Engineer: The target is a DUF4375 domain-containing protein from Pseudomonadota: MQPAFHDKANRLFSAITNDPRWDINDELLFQVAGFTFYGYCFGFGRLVCLMDADDIDAYVADKLTGLGAGAKYVQGMIARARQDFVTDEDAEPVDTDDPLSRLIGIGHSYFSADDFSPLVESVYKNYDLLSGE
The starting design is a 75-residue minibinder: MSESSSSSSSEEVEELEAEISFLLEILERLSKRLRGNLTPDREEFSALYEINRELAKLIDALARERKKKKKKKKQ

The two are predicted to dock like this:
């Protein structure tokens, strides 16, 4: 179960960050990729691999800090993404007009996908739309 | 505040597994419609998150029921 998670999640991560369009110095791109990647990992990890949510968060945090991002910055991103999946009875409904929640949801919608090319293209197309280019 | 009461841990596990499988099938069909769209229907996004929230509760409940089986002790 967990080896299959790491295999697929690592392949997606590499497909995004090894793309010629990748630029580690572009904060908007980092956020678009990071939130989309989190959505995929949460969907695949929770629903297919039956992993604990905290293990998924730790994995994503490790991958993002491995790119050189600061730990507190990444923890903020993870905390924000995790809010969309809180199961408390009092939790507010997800604000589906929030661009971050849409990025997370798009990534999550690939939870059972075998081919990552459309998701990678989605990351870069959504980045272009949010950047106004 | 509420205490869980269980009839049979094996029946509870099977019921949870069936409900999870049913919701996963629905979620997969919804997810295929959402893929590749930057601006999907707001209602479909809301449905995705609502189904996911229910699945998370069921998965957590399943994990708890499996723990009870492994302990082989009723409290």
């Amino acid at each position: 179960m967990q080896p299959a998670f790491h295999d697929k999640a690592n392949r997606l991560f590499s497909a995004i960050t090894n793309d010629p369009r990748w630029d580690i110095n572009d904060e908007l791109l980092f956020q678009v990729a990071g939130f989309t990647f989190y959505g995929y990992c949460f969907g695949f990890g929770r629903l297919v691999c039956l992993m604990d949510a905290d293990d998924i968060d730790a994995y994503v945090a490790d991958k993002l800090t491995g790119l050189g991002a600061g730990a507190k910055y990444v923890q903020g991103m993870i905390a924000r993404a995790r809010q969309d999946f809180v199961t408390d009875e009092d939790a507010e409904p997800v604000d589906t007009d929030d661009p971050l929640s849409r990025l997370i949801g798009i990534g999550h919608s690939y939870f059972s996908a075998d081919d990552f090319s459309p998701l990678v293209e989605s990351v870069y197309k959504n980045y272009d739309l949010l950047s106004g280019e | 505040m509420s205490e869980s009461s269980s009839s049979s841990s094996s029946e509870e596990v099977e019921e949870l597994e069936a409900e999870i499988s049913f919701l996963l099938e629905i979620l997969e069909r919804l997810s295929k419609r959402l893929r590749g769209n930057l601006t999907p229907d707001r209602e479909e996004f809301s449905a995705l998150y609502e189904i996911n929230r229910e699945l998370a509760k069921l998965i957590d409940a399943l994990a708890r029921e499996r723990k009870k089986k492994k302990k082989k002790k009723k409290q």
Where do they meet?

Analyst: The binder's first helix lies against target L47, S109 and F111, and the following loop reaches target N126. Its second helix runs from target D97 past H108 to R46. All structures and binding effects here are model predictions, so experiments might show otherwise.

Engineer: What does R42K do, early in the binder's second helix?

Analyst: Predicted affinity is essentially unchanged. Lysine keeps the salt bridge to target D97 and avoids arginine's proximity to the like-charged target R102, but some neighboring packing is lost. The starting design stays.

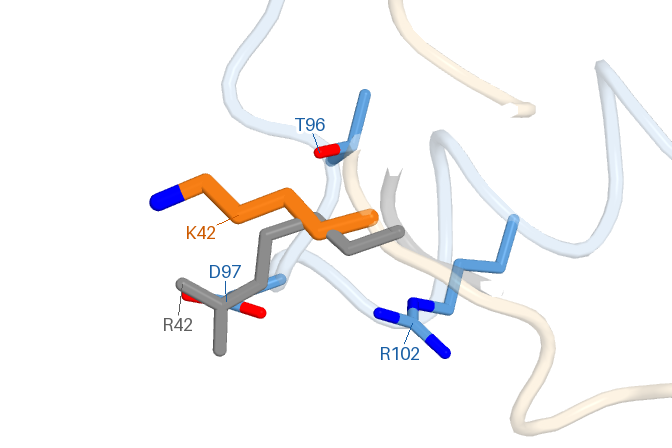
R42K near target T96, D97 and R102, with the old side chain gray, the new one orange and target residues blue. In every panel, a dashed line is a polar contact in that particular model; the text counts only contacts that most of the models share.

Engineer: And L38V, in the loop?

Analyst: The calculation has no real preference. Leucine rests against target N126 and the shorter valine against target L129, apparently an even trade. Leucine remains.

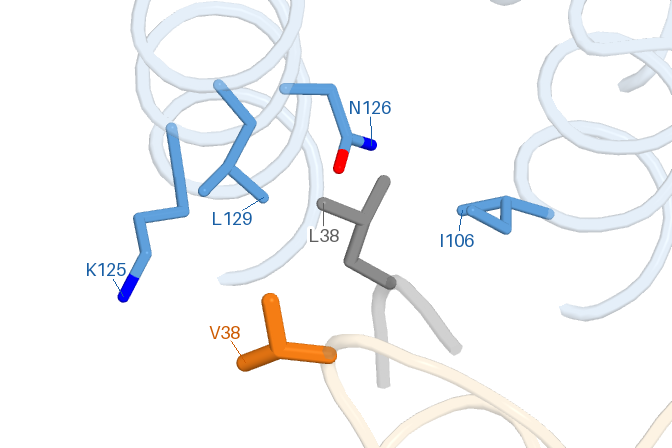
L38V with target N126 and L129.

Engineer: What about L48Y, in the second helix?

Analyst: Predicted affinity increases greatly. Leucine only leans on target S109. Tyrosine lies against both H108 and S109, and hydrogen-bonds to their backbone and the histidine side chain. A ring tipped with a hydroxyl seems well suited to this polar patch. This becomes the best design so far.

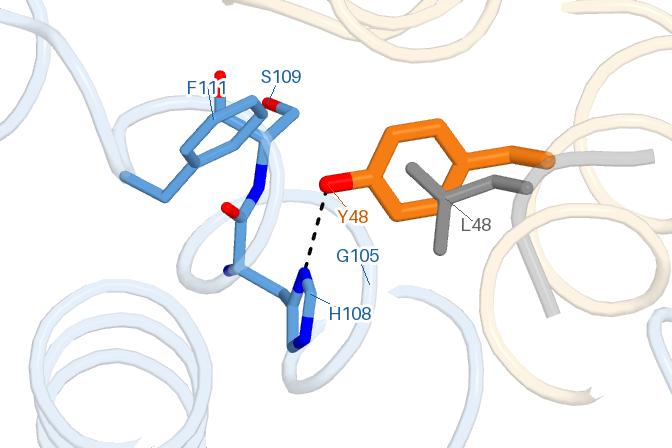
L48Y with target H108 and S109.

Engineer: How does L27E fare on that background?

Analyst: It is expected to bind about equally well. Glutamate touches target F111 as leucine does, although binder L24 loses that ring. This first-helix position appears to tolerate charge, but the substitution is not kept.

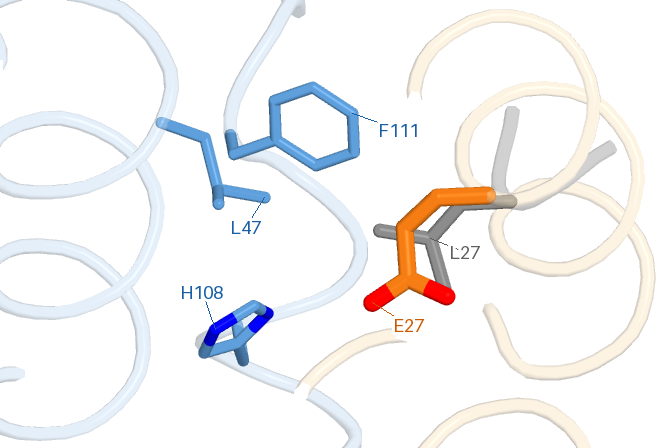
L27E beside target F111.

Engineer: Suppose L27P, L34Q and F45Y come together?

Analyst: That candidate is expected to be a much weaker binder. Proline still meets target F111, glutamine only grazes the S109 that leucine rested on, and Y45 lacks phenylalanine's contact with target I106. Binder Y48 also loses its hydrogen bond to S109. Proline may disturb the first helix, but no single substitution can be blamed.

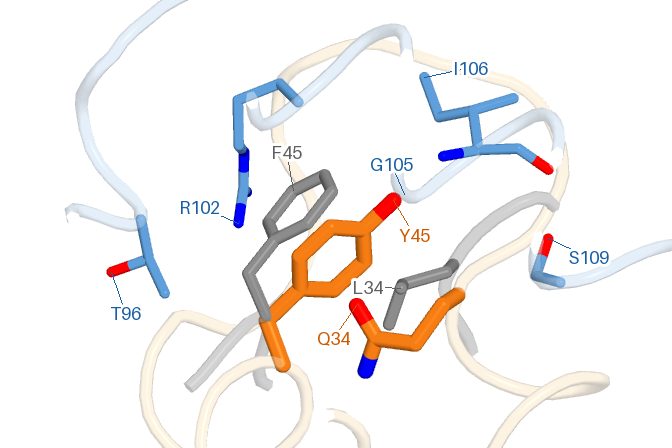
F45Y and L34Q with target T96, R102, I106 and S109.

Engineer: What of L38F, L55F and K57I?

Analyst: The calculation strongly disfavors them. In the best design so far, L38 nestles among target R102, L103, N126 and L130, with backbone hydrogen bonds to R102 and N126. Phenylalanine sits against target S122 and K125 instead, while F55 and I57 retain their target partners, L47 and T87. The lost loop anchor is a plausible cause, though it is not isolated.

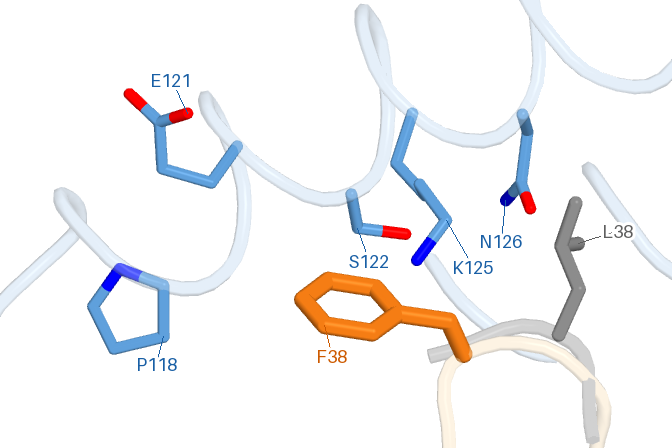
L38F near target S122, K125 and N126, with the old binder overlaid on the new pose.

Engineer: What happens with R35V, in the loop?

Analyst: Predicted affinity decreases. Arginine touches target S109 and Y110 and hydrogen-bonds to the S109 backbone, whereas valine keeps only Y110. Binder P40 also loses its backbone bond to target R102, suggesting that the branched side chain unsettles the loop.

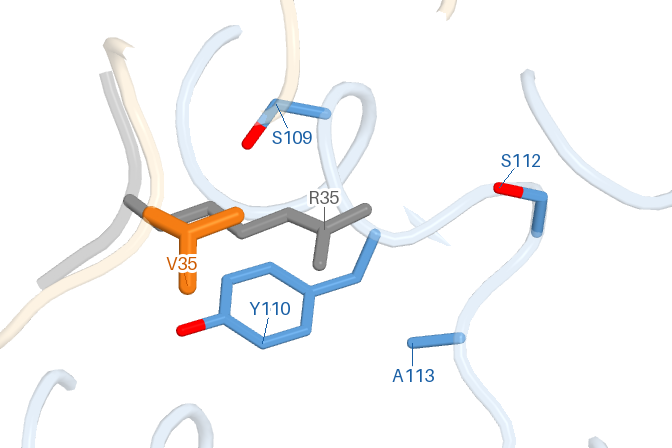
R35V with target S109 and Y110.

Engineer: And Y48R?

Analyst: It is predicted to diminish binding sharply. Arginine touches target S109 but makes none of tyrosine's hydrogen bonds, and binder Y49 loses hold of target G105. A flexible polar chain seems a poor replacement for the rigid ring.

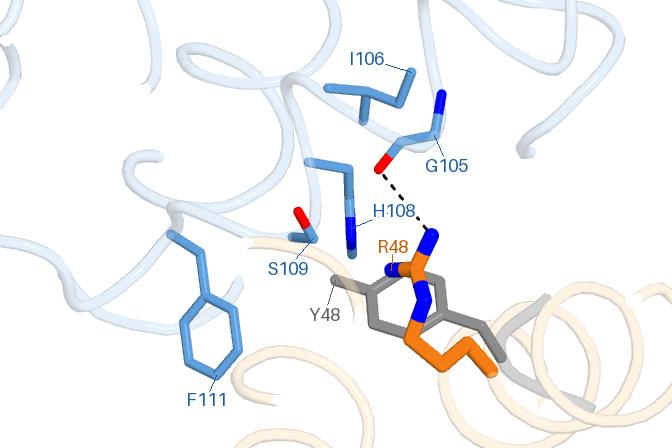
Y48R with target G105, H108 and S109.

Engineer: How about Y48R alongside L24I and L27F?

Analyst: This too is expected to be a far weaker binder. I24 keeps target L47 and F111, and F27 extends from F111 to L47 and H108. Arginine now hydrogen-bonds to target H108, though not S109, and binder L38 loses target L103 and L130. The extra first-helix contacts evidently bring no rescue.

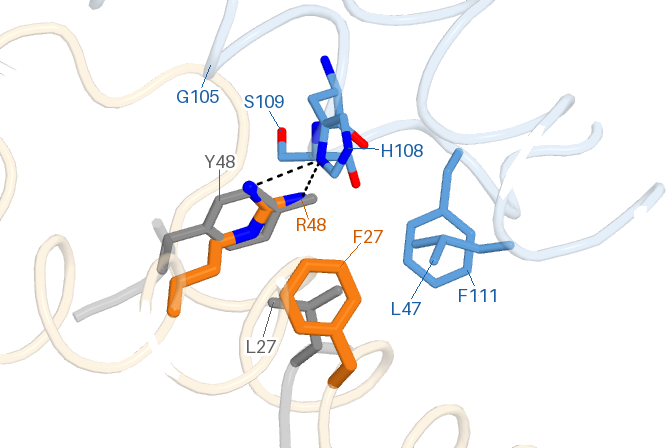
Y48R and L27F with target L47, H108, S109 and F111.

Engineer: What does E28D do in the first helix?

Analyst: Predicted affinity holds steady. The shorter acid preserves the hydrogen bond to target S112 and also touches F111, so either length seems to serve. Glutamate stays.

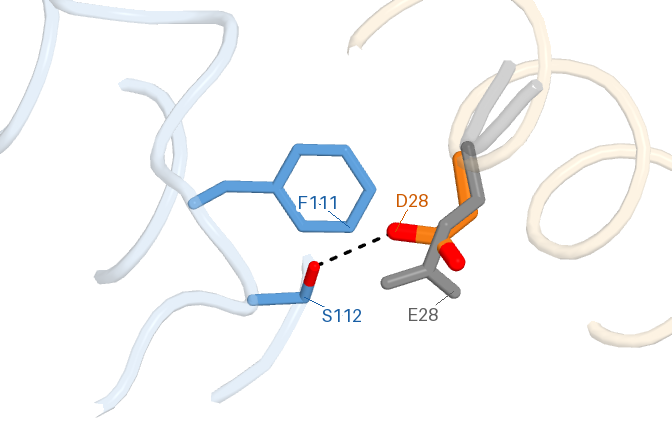
E28D with target F111 and S112.

Engineer: And Y48F?

Analyst: Predicted affinity decreases steeply. Phenylalanine lies against target G105 and H108, but the hydrogen bonds to H108 and S109 disappear. Only the hydroxyl has been removed, which argues that the ring alone is insufficient.

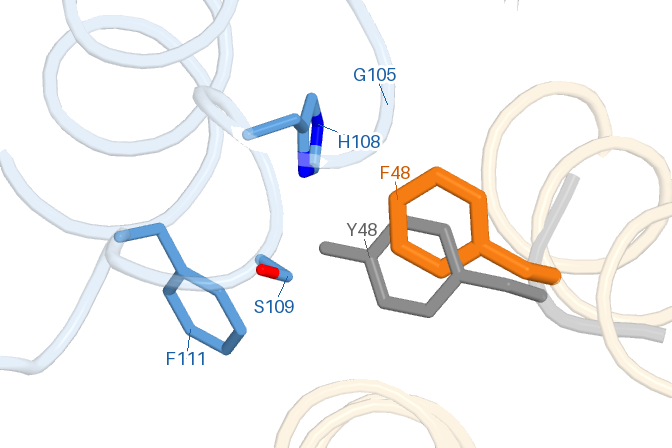
Y48F with target G105, H108 and S109.

Engineer: How does R35G fare?

Analyst: It is predicted to boost binding. Glycine gives up arginine's hold on target S109 and only brushes Y110. However, binder S31 now hydrogen-bonds to the S109 backbone, and binder G36 to target N126. Glycine may let the loop adopt a shape that arginine and valine resist. This is now the best design so far.

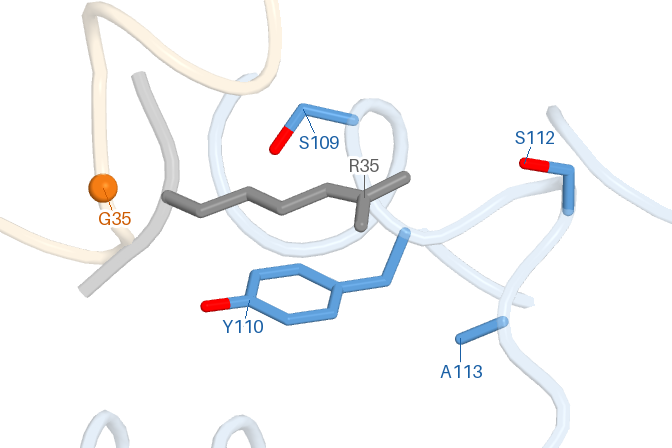
R35G with target S109 and Y110.

Engineer: What about S31T, in the first helix?

Analyst: The calculation disfavors it. Threonine touches target S109 and F111 but loses serine's hydrogen bond to the S109 backbone. Its extra methyl may keep the hydroxyl from lining up.

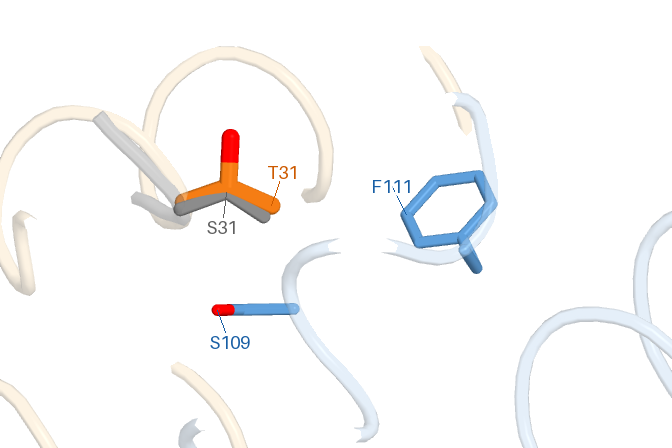
S31T with target S109 and F111.

Engineer: And S46F, in the binder's second helix?

Analyst: Predicted affinity hardly moves. Serine's hydrogen bond to target T96 gives way to a glancing contact, so that bond appears dispensable. Serine is retained.

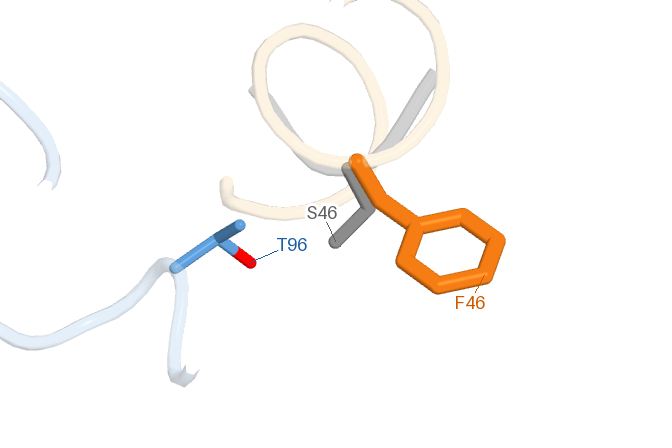
S46F beside target T96.

Engineer: What comes of R42T, S46H and Y48T together?

Analyst: They are strongly disfavored by the calculation. The original residues engage target D97, T96, H108 and S109, but this candidate cannot be placed reliably, so its contacts offer no explanation. Losing tyrosine is a reasonable suspect, given the other substitutions there.

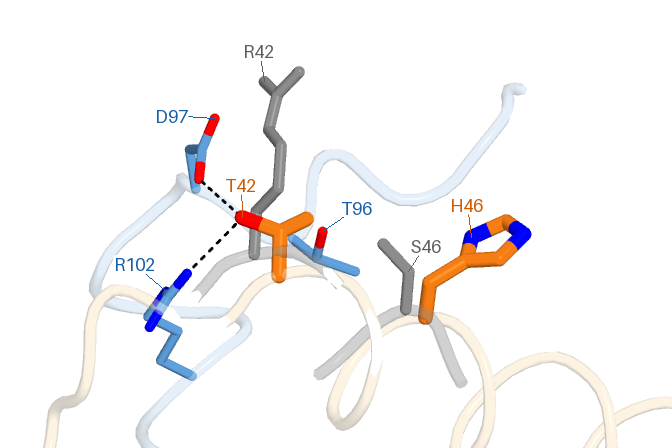
R42T and S46H with target T96, D97 and R102.

Engineer: And R42K with S46D and A56E?

Analyst: Predicted affinity increases, and all three are carried forward. K42 still touches target D97 and hydrogen-bonds to T96, though arginine's salt bridge is gone. D46 preserves serine's bond to target T96. Where alanine just skims target T87, E56 rests against it and forms a salt bridge with target R46, which binder I59 now touches along with target L50. The new charge pairing may explain the gain, especially as R42K alone is neutral in the starting design, but the credit cannot be divided.

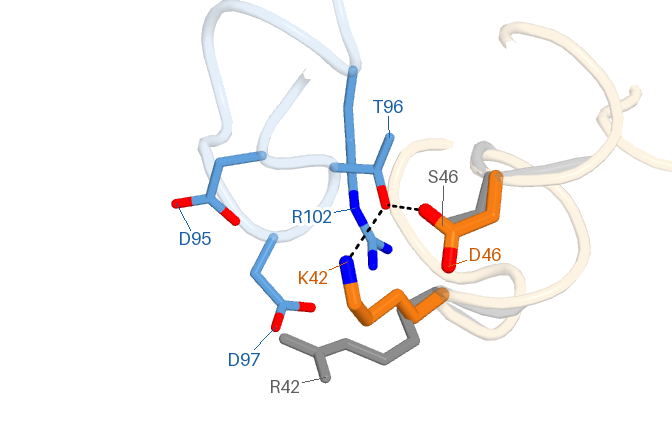
R42K and S46D with target D95, T96, D97 and R102.

Engineer: Which design is best overall?

Analyst: The one carrying R35G, R42K, S46D, L48Y and A56E. It has a confidently modelled interface and is expected to be a much stronger binder than the start: MSESSSSSSSEEVEELEAEISFLLEILERLSKRLGGNLTPDKEEFDAYYEINRELEKLIDALARERKKKKKKKKQ

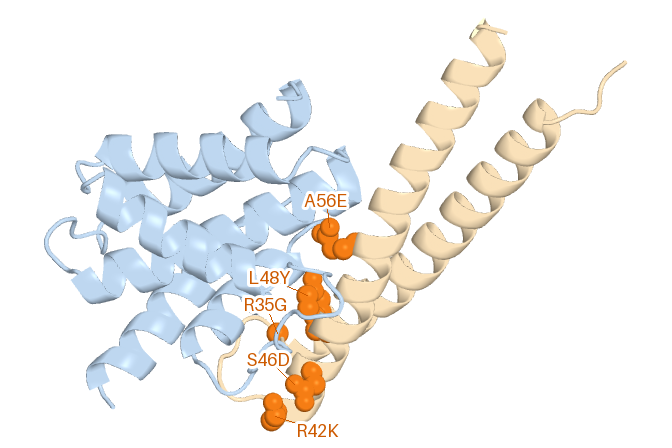
The final complex, with the target pale blue, the binder pale orange and side chains that differ from the start as orange spheres.

Engineer: What does this target want from a binder?

Analyst: Above all, the predictions favor tyrosine at binder position 48, offering a ring and a hydroxyl to target H108 and S109. They also favor glycine at 35 and serine at 31, and the preferred design has L38 tucked against target L103, I106, L129 and L130.

Binder F45 covers target T96, R102 and I106, while binder Y49, never varied, hydrogen-bonds to target D84. Acids at binder 56 and 60 complement target R46, and binder L24, L55 and I59 give target L47 hydrophobic partners. Binder positions 27, 28, 42 and 46 each tolerate some change.

The predictions argue against replacing Y48 or putting valine at 35 or threonine at 31. Proline at 27 and phenylalanine at 38 also warrant caution, though each appears only in combination.